Binding a helical surface of a response regulator with a minibinder

The starting design is a 72-residue minibinder that lays its first two helices against a two-component response regulator from Erythrobacteraceae. Every structure and binding outcome described here comes from prediction, and none has been measured.

Target sequence: MKRIMVVDDEALVLFDLVMTVEDLGYEVFCDSISVPDALECLGDDCPDAALLDIDVGGTLVWPLARVLKERGCPIAFVSANGAHQELKGEFADAGFIDKPASSDQIGMTLERLLGTAQVEPQAIAARA

Starting binder sequence: SGMERLRALPREYRHDPDVRRFLRLAIPYLGAMSDADISRLVDAFDEGGLDPMVRYLLEFAPDDEELEEMLQ

A model of the two together, with the target as the first chain:
Amino acid sequence: MKRIMVVDDEALVLFDLVMTVEDLGYEVFCDSISVPDALECLGDDCPDAALLDIDVGGTLVWPLARVLKERGCPIAFVSANGAHQELKGEFADAGFIDKPASSDQIGMTLERLLGTAQVEPQAIAARA
Amino acid sequence: SGMERLRALPREYRHDPDVRRFLRLAIPYLGAMSDADISRLVDAFDEGGLDPMVRYLLEFAPDDEELEEMLQ
């Protein structure tokens, strides 16, 4: 079973994201409301993918995202603000989901990150 | 915390569609509940299962027909 890390400082948003990830058939590895708590829960482990808010209670998620990237963990950001320069450079290959995140967006993104299906069908499905 | 205890339920009961349906229906009301209220919600579940948990949430959601439907 694929293990997904989820981080968002808004506890109710986090709860909804966790429920959505589990309804899609994944296990939630660490669900955290802060970057320090997420780093502590992560320890030396590596989840199969991570869904990360960018502004986590006034702290930007980049320290956690860098650790995950160095460990080969694919990342998607779930955020109300997609204007960060890191998304065009350091994390250009990361997924991005605008808040509020739909179940369909989360599912398509996780499938792409995990490589459980070929990713080109998502562009075709969007044309219906 | 109550919210930490509540967040454990989806994982522990991932094979229980009624518990998961309750938790999804509860989300809009959790913002109006204190941490102590949320802890009592989980206490109700621990003591008597889904029915007392639904009954407690209905104190915060008196007109929710979907939650009332869960009581049979």

The site is a target helix that exposes a nonpolar patch, centered on Phe15 and Met19, with acidic residues along its edges. From the binder's first helix, Met3, Leu6, Arg7 and Pro10 all touch target Phe15. Met3 also reaches Ala11 and Leu12, Pro10 meets Met19, and Arg7 forms a salt bridge with Asp31 in a nearby target loop.

From the second helix, binder Leu23, Ile27 and Leu30 close around Phe15, while Arg20 and Arg24 lie against Met19 and pair with acidic side chains. Each variant is compared with the baseline, the best design so far, which is initially this one.

1. Mutating binder arginine 20 to asparagine seems to hurt predicted binding badly. Arg20 rests against target Met19, hydrogen-bonds to its backbone and forms salt bridges with Glu22 and Asp23. Asparagine is shorter and neutral, so it cannot supply the same ion pairs. The variant has no reliable modelled placement, however, which leaves the cause of so large a loss uncertain.

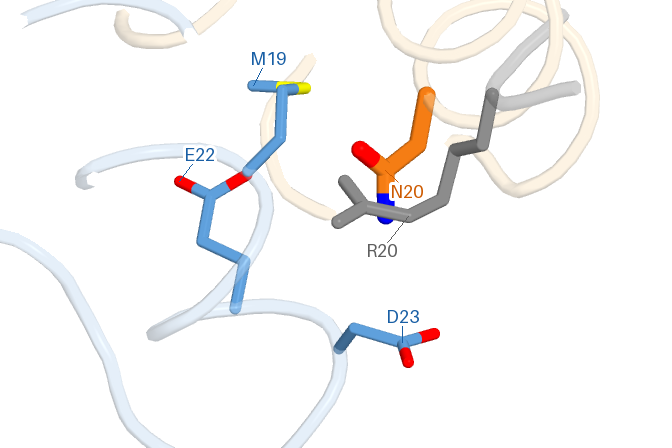
Arginine 20 to asparagine near target Met19, Glu22 and Asp23, with the old side chain in gray, the new one in orange and target residues in blue. Here and below, any dashes link polar atoms that lie close in one sampled model; some don't hold up in repeat predictions, and the text doesn't count them.

2. With arginine 7 changed to threonine, the binder is a weaker predicted hit than the baseline. Arg7 touches target Phe15 and engages Asp31 through both its backbone and its carboxylate. Threonine has neither the reach nor the charge of arginine, which plausibly costs the binder its hold on that loop. No dependable pose emerges.

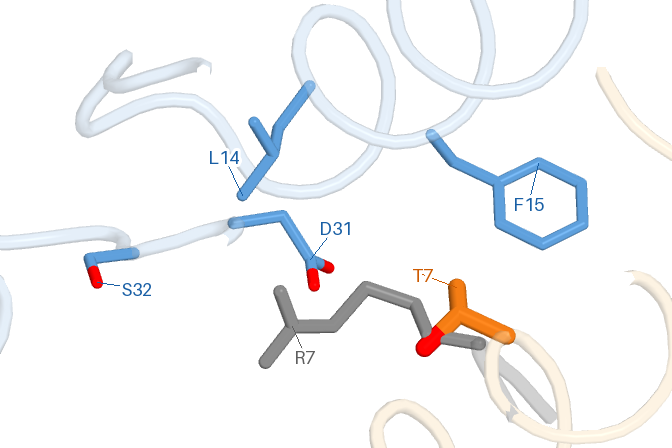
Arginine 7 to threonine, overlaid on the earlier design's pose, near target Leu14, Phe15, Asp31 and Ser32.

3. Changing binder aspartate 37 to glutamate is expected to leave binding about as it is. This position lies in the third helix, and neither side chain makes a lasting contact with the target. The mutation keeps the charge and adds only a methylene group. Aspartate is retained.

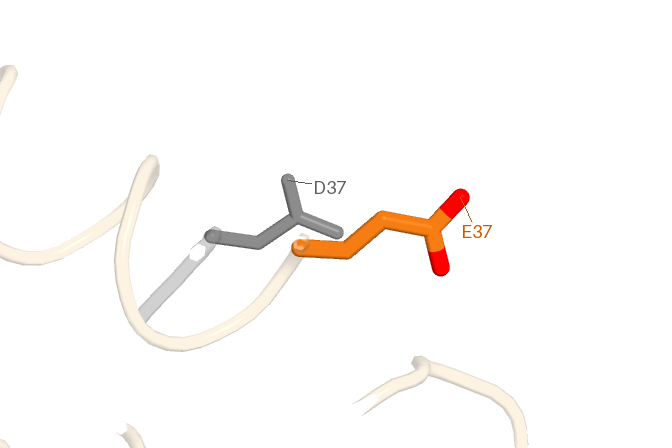
Aspartate 37 to glutamate, with no target residue close enough to be drawn.

4. For binder arginine 24 to tyrosine, the prediction flags a possible loss of affinity. Arg24 lies across target Met19 and forms salt bridges with Asp16 and Asp23. A tyrosine ring could in principle cover methionine, but it offers the carboxylates no positive charge. That is a likely source of the loss, although the variant cannot be placed with confidence.

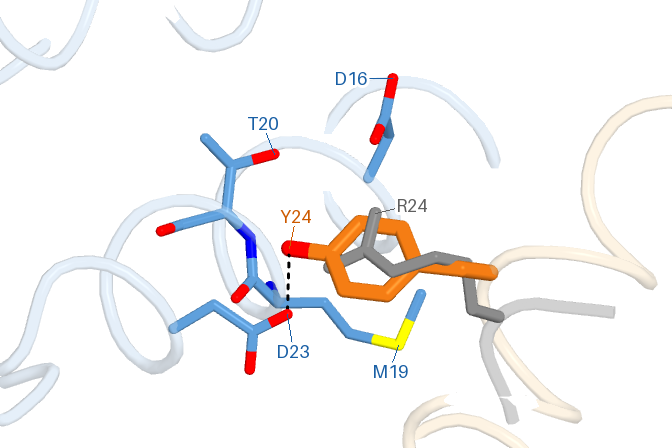
Arginine 24 to tyrosine near target Asp16, Met19, Thr20 and Asp23.

5. The complex bearing the binder mutation arginine 7 to tyrosine is predicted to be looser than the baseline's. Tyrosine is much larger than threonine and might be thought a good neighbor for target Phe15, yet the pose is again uncertain. Both replacements give up the salt bridge to Asp31, suggesting that bulk does not substitute for charge.

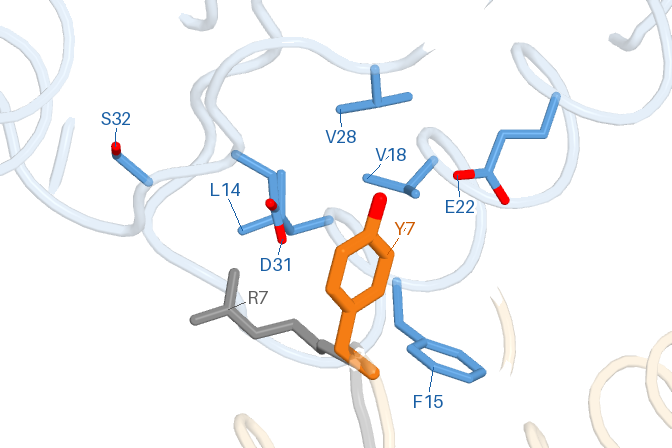
Arginine 7 to tyrosine, overlaid on the earlier design's pose, with nearby target residues including Leu14, Phe15, Val18 and Asp31.

6. If the binder's arginine 20 becomes serine, the modelled complex is about as stable as before. Serine only grazes target Met19, and the backbone hydrogen bond and the salt bridges to Glu22 and Asp23 disappear. Elsewhere, binder Pro10 picks up target Val18 and binder Arg14 touches target Met1, which may compensate. Arginine is evidently not indispensable here, but the contacts do not explain why serine fares so much better than asparagine. The baseline stays unchanged.

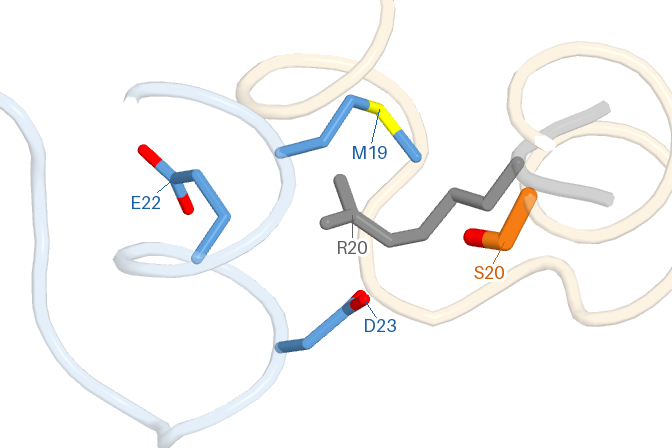
Arginine 20 to serine near target Met19, Glu22 and Asp23.

7. Replacing binder arginine 7 with glutamine appears to hurt predicted binding. Glutamine preserves some of arginine's length and can donate hydrogen bonds, but it cannot form an ion pair with target Asp31. No convincing pose is found. A flexible polar side chain, by inference, is not enough at this position.

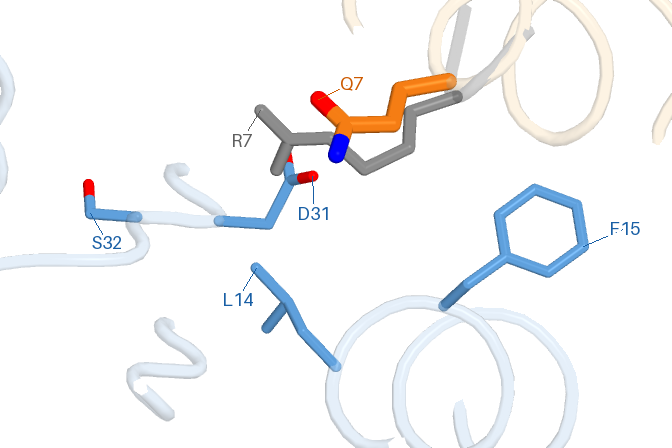
Arginine 7 to glutamine, overlaid on the earlier design's pose, near target Leu14, Phe15, Asp31 and Ser32.

8. With proline 10 changed to glutamine, the binder is a far stronger predicted hit than the baseline. Pro10 sits against target Phe15 and Met19. Gln10 keeps those contacts, extends to Val18 and hydrogen-bonds to the backbone of Phe15. The gain probably reflects a side chain whose methylenes cover nonpolar surface while its amide finds a polar partner. Removing proline may also ease the binder's first helix.

This variant becomes the baseline. In its model, binder Arg7 touches target Leu14 in place of Phe15 while still pairing with Asp31, and Arg24 pairs with Asp23 but no longer Asp16.

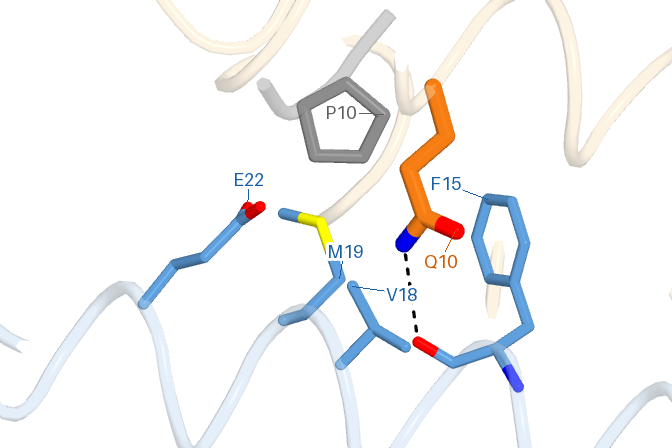
Proline 10 to glutamine near target Phe15, Val18, Met19 and Glu22.

9. Binder aspartate 37 to glutamate, now made alongside Gln10, is expected to leave binding essentially unchanged. As before, neither residue engages the target consistently, so the slightly longer side chain has no evident partner to gain. The mutation is not carried forward.

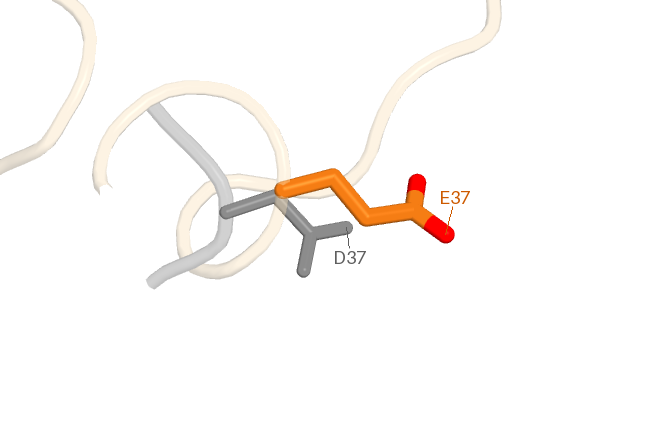
Aspartate 37 to glutamate in the Gln10 design, with no target residue near enough to be shown.

10. Changing binder arginine 20 to histidine raises a flag for a predicted drop in affinity. Histidine still lies against target Met19, but the salt bridges to Glu22 and Asp23 give way to a hydrogen bond with Asp23. A mostly neutral ring is probably a poorer partner for this acidic edge. Charge cannot be the whole explanation, since serine is tolerated in the starting design, where other contacts appear as the salt bridges go.

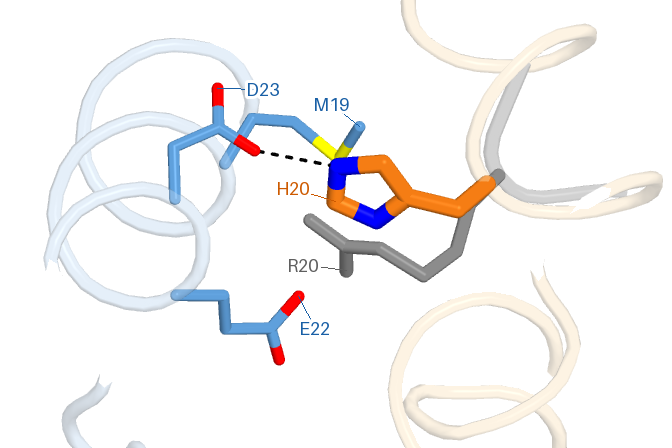
Arginine 20 to histidine near target Met19, Glu22 and Asp23.

11. The complex carrying binder isoleucine 27 to aspartate is predicted to be far looser than the baseline's. Ile27 fits against target Phe15 and Asp16. Aspartate removes that nonpolar surface and would put a negative charge beside both an aromatic ring and another carboxylate. The costs of shedding water and of charge repulsion could each contribute, though there is no trustworthy pose in which to examine them.

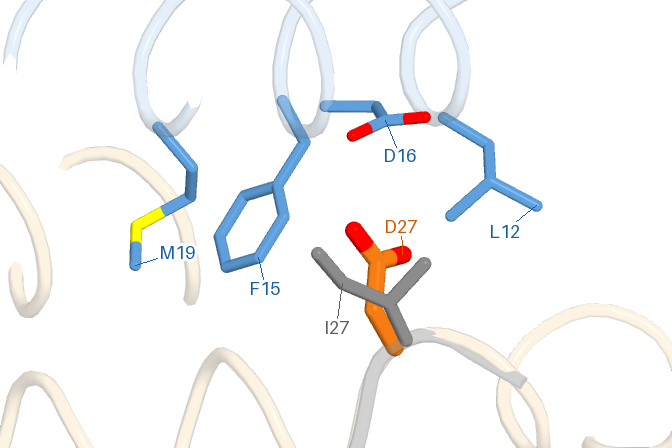
Isoleucine 27 to aspartate, overlaid on the earlier design's pose, near target Leu12, Phe15, Asp16 and Met19.

12. Should binder arginine 24 become glutamine, the complex is predicted to be less stable. Gln24 keeps the contact with target Met19 and still reaches Asp23, but through a neutral hydrogen bond in place of a salt bridge. Because both partners are retained, this comparison points fairly directly to the value of the positive charge.

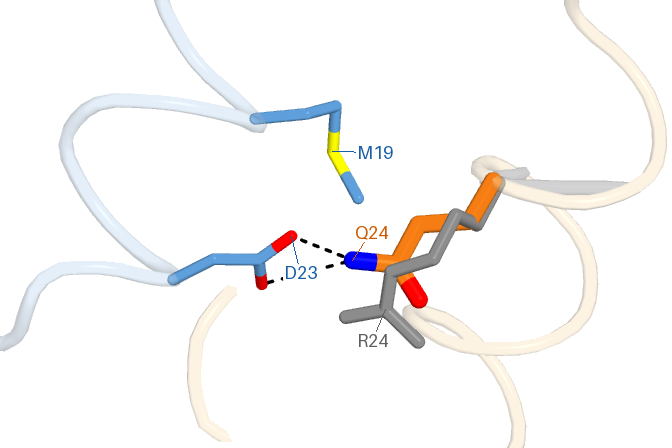
Arginine 24 to glutamine near target Met19 and Asp23.

13. The change from binder arginine 24 to isoleucine seems to hurt predicted binding severely. Isoleucine could suit target Met19, but it offers Asp23 neither a charge nor a side-chain hydrogen bond, and the binder no longer settles into a well-defined position. The loss exceeds that with glutamine, consistent with Asp23 needing a polar partner.

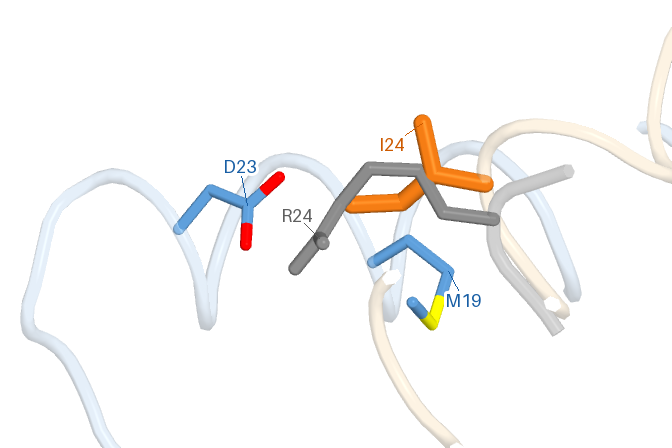
Arginine 24 to isoleucine near target Met19 and Asp23.

14. With leucine 6 changed to lysine, the binder is a much weaker predicted hit than the baseline. Leu6 is part of the nonpolar wall around target Phe15. Lysine would bring a charged amino group into that setting, where partial burial is likely to be costly. The modelled pose is too uncertain to confirm this. Positive charge evidently does not suit every part of this acidic target.

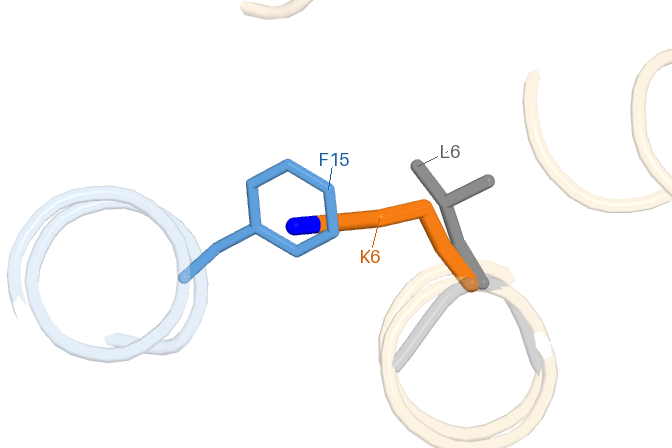
Leucine 6 to lysine, overlaid on the earlier design's pose, beside target Phe15.

15. Mutating binder arginine 7 to tryptophan is expected to weaken binding. The indole ring lies against target Leu14, Phe15 and Asp31, but the salt bridge to Asp31 is gone. Binder Gln10 also loses Val18 and its hydrogen bond to the Phe15 backbone, gaining one to Glu22, while binder Arg24 parts from Met19. The broader ring contact apparently fails to repay the lost ion pair and the disturbance elsewhere.

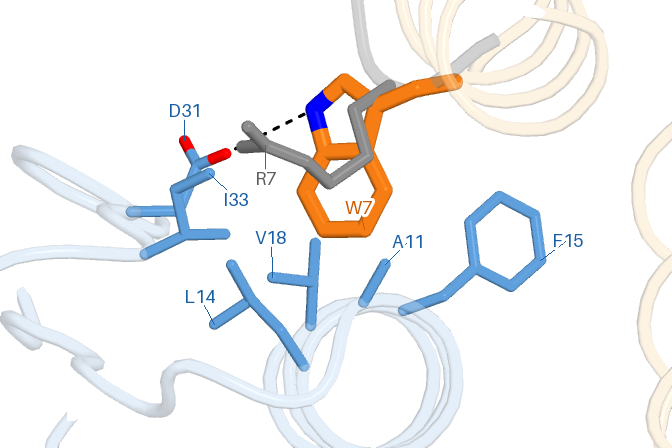
Arginine 7 to tryptophan, with nearby target residues including Leu14, Phe15, Val18 and Asp31.

16. Binder arginine 24 to tyrosine, this time in the Gln10 design, is flagged for a large predicted loss of affinity. Tyr24 merely brushes target Met19 and makes no link to Asp23. Binder Arg20 also loses its contact with Met19, and a contact gained between binder Met3 and target Leu12 does not make up the deficit. The rigid ring appears to do neither of arginine's jobs, covering the methionine or pairing with the carboxylate.

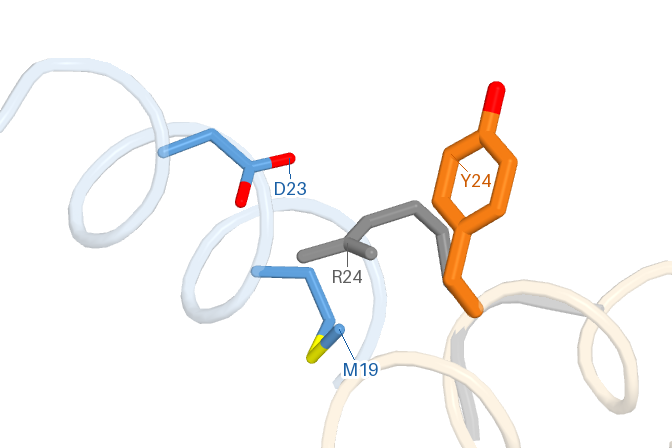
Arginine 24 to tyrosine in the Gln10 design, near target Met19 and Asp23.

17. The complex with binder leucine 6 changed to methionine is predicted to be tighter than the baseline's. Met6 lies against target Phe15 just as leucine does, and binder Met3 regains the contact with target Leu12 seen in the starting design. Methionine is flexible like lysine but uncharged, and it may fit the ring more comfortably than branched leucine. The Met3 contact alone is no guarantee, since it also appears with Tyr24. This variant becomes the baseline.

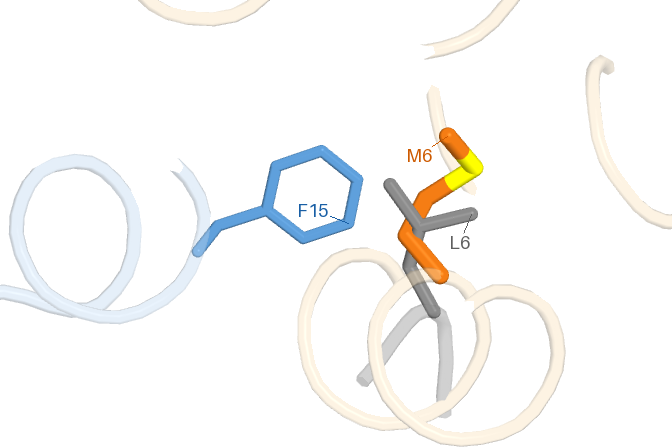
Leucine 6 to methionine beside target Phe15.

The best design overall combines proline 10 to glutamine with leucine 6 to methionine. It is predicted to bind far better than the starting design, and its interface is modelled with confidence. In that model, binder Arg11 joins Arg7 in pairing with target Asp31.

Final binder sequence: SGMERMRALQREYRHDPDVRRFLRLAIPYLGAMSDADISRLVDAFDEGGLDPMVRYLLEFAPDDEELEEMLQ

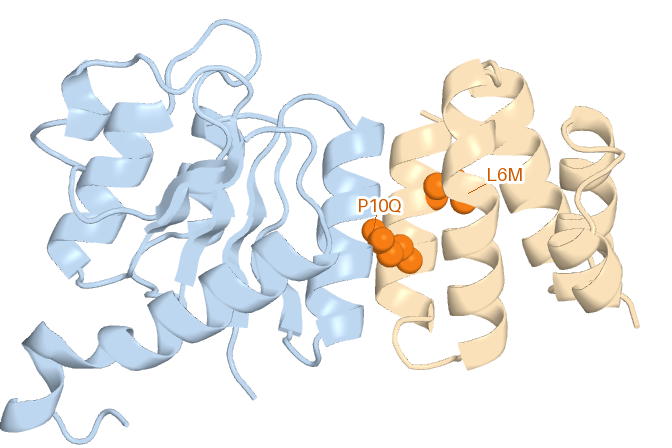
The whole final complex, with the target in pale blue, the binder in pale orange and the side chains that differ from the start as orange spheres.

For this target, the predictions favor a nonpolar enclosure around Phe15 and its neighbors, built from binder positions 3, 6, 23, 27 and 30. Methionine is preferred to leucine at position 6, and isoleucine is far preferable to aspartate at 27, while the other positions in this group are untested. At position 10 they favor glutamine, which covers target Phe15, Val18 and Met19 and also hydrogen-bonds to the backbone.

At the acidic rim, the predictions favor arginine at binder position 7 for target Asp31 and at position 24 for Asp23. Arginine also suits position 20, facing Glu22 and Asp23, although serine matches it in the starting design. Position 37 is indifferent to the choice between aspartate and glutamate. The changes to avoid are charged side chains at positions 6 and 27, asparagine or histidine at 20, and neutral replacements, whether polar, aliphatic or aromatic, for the arginines at 7 and 24.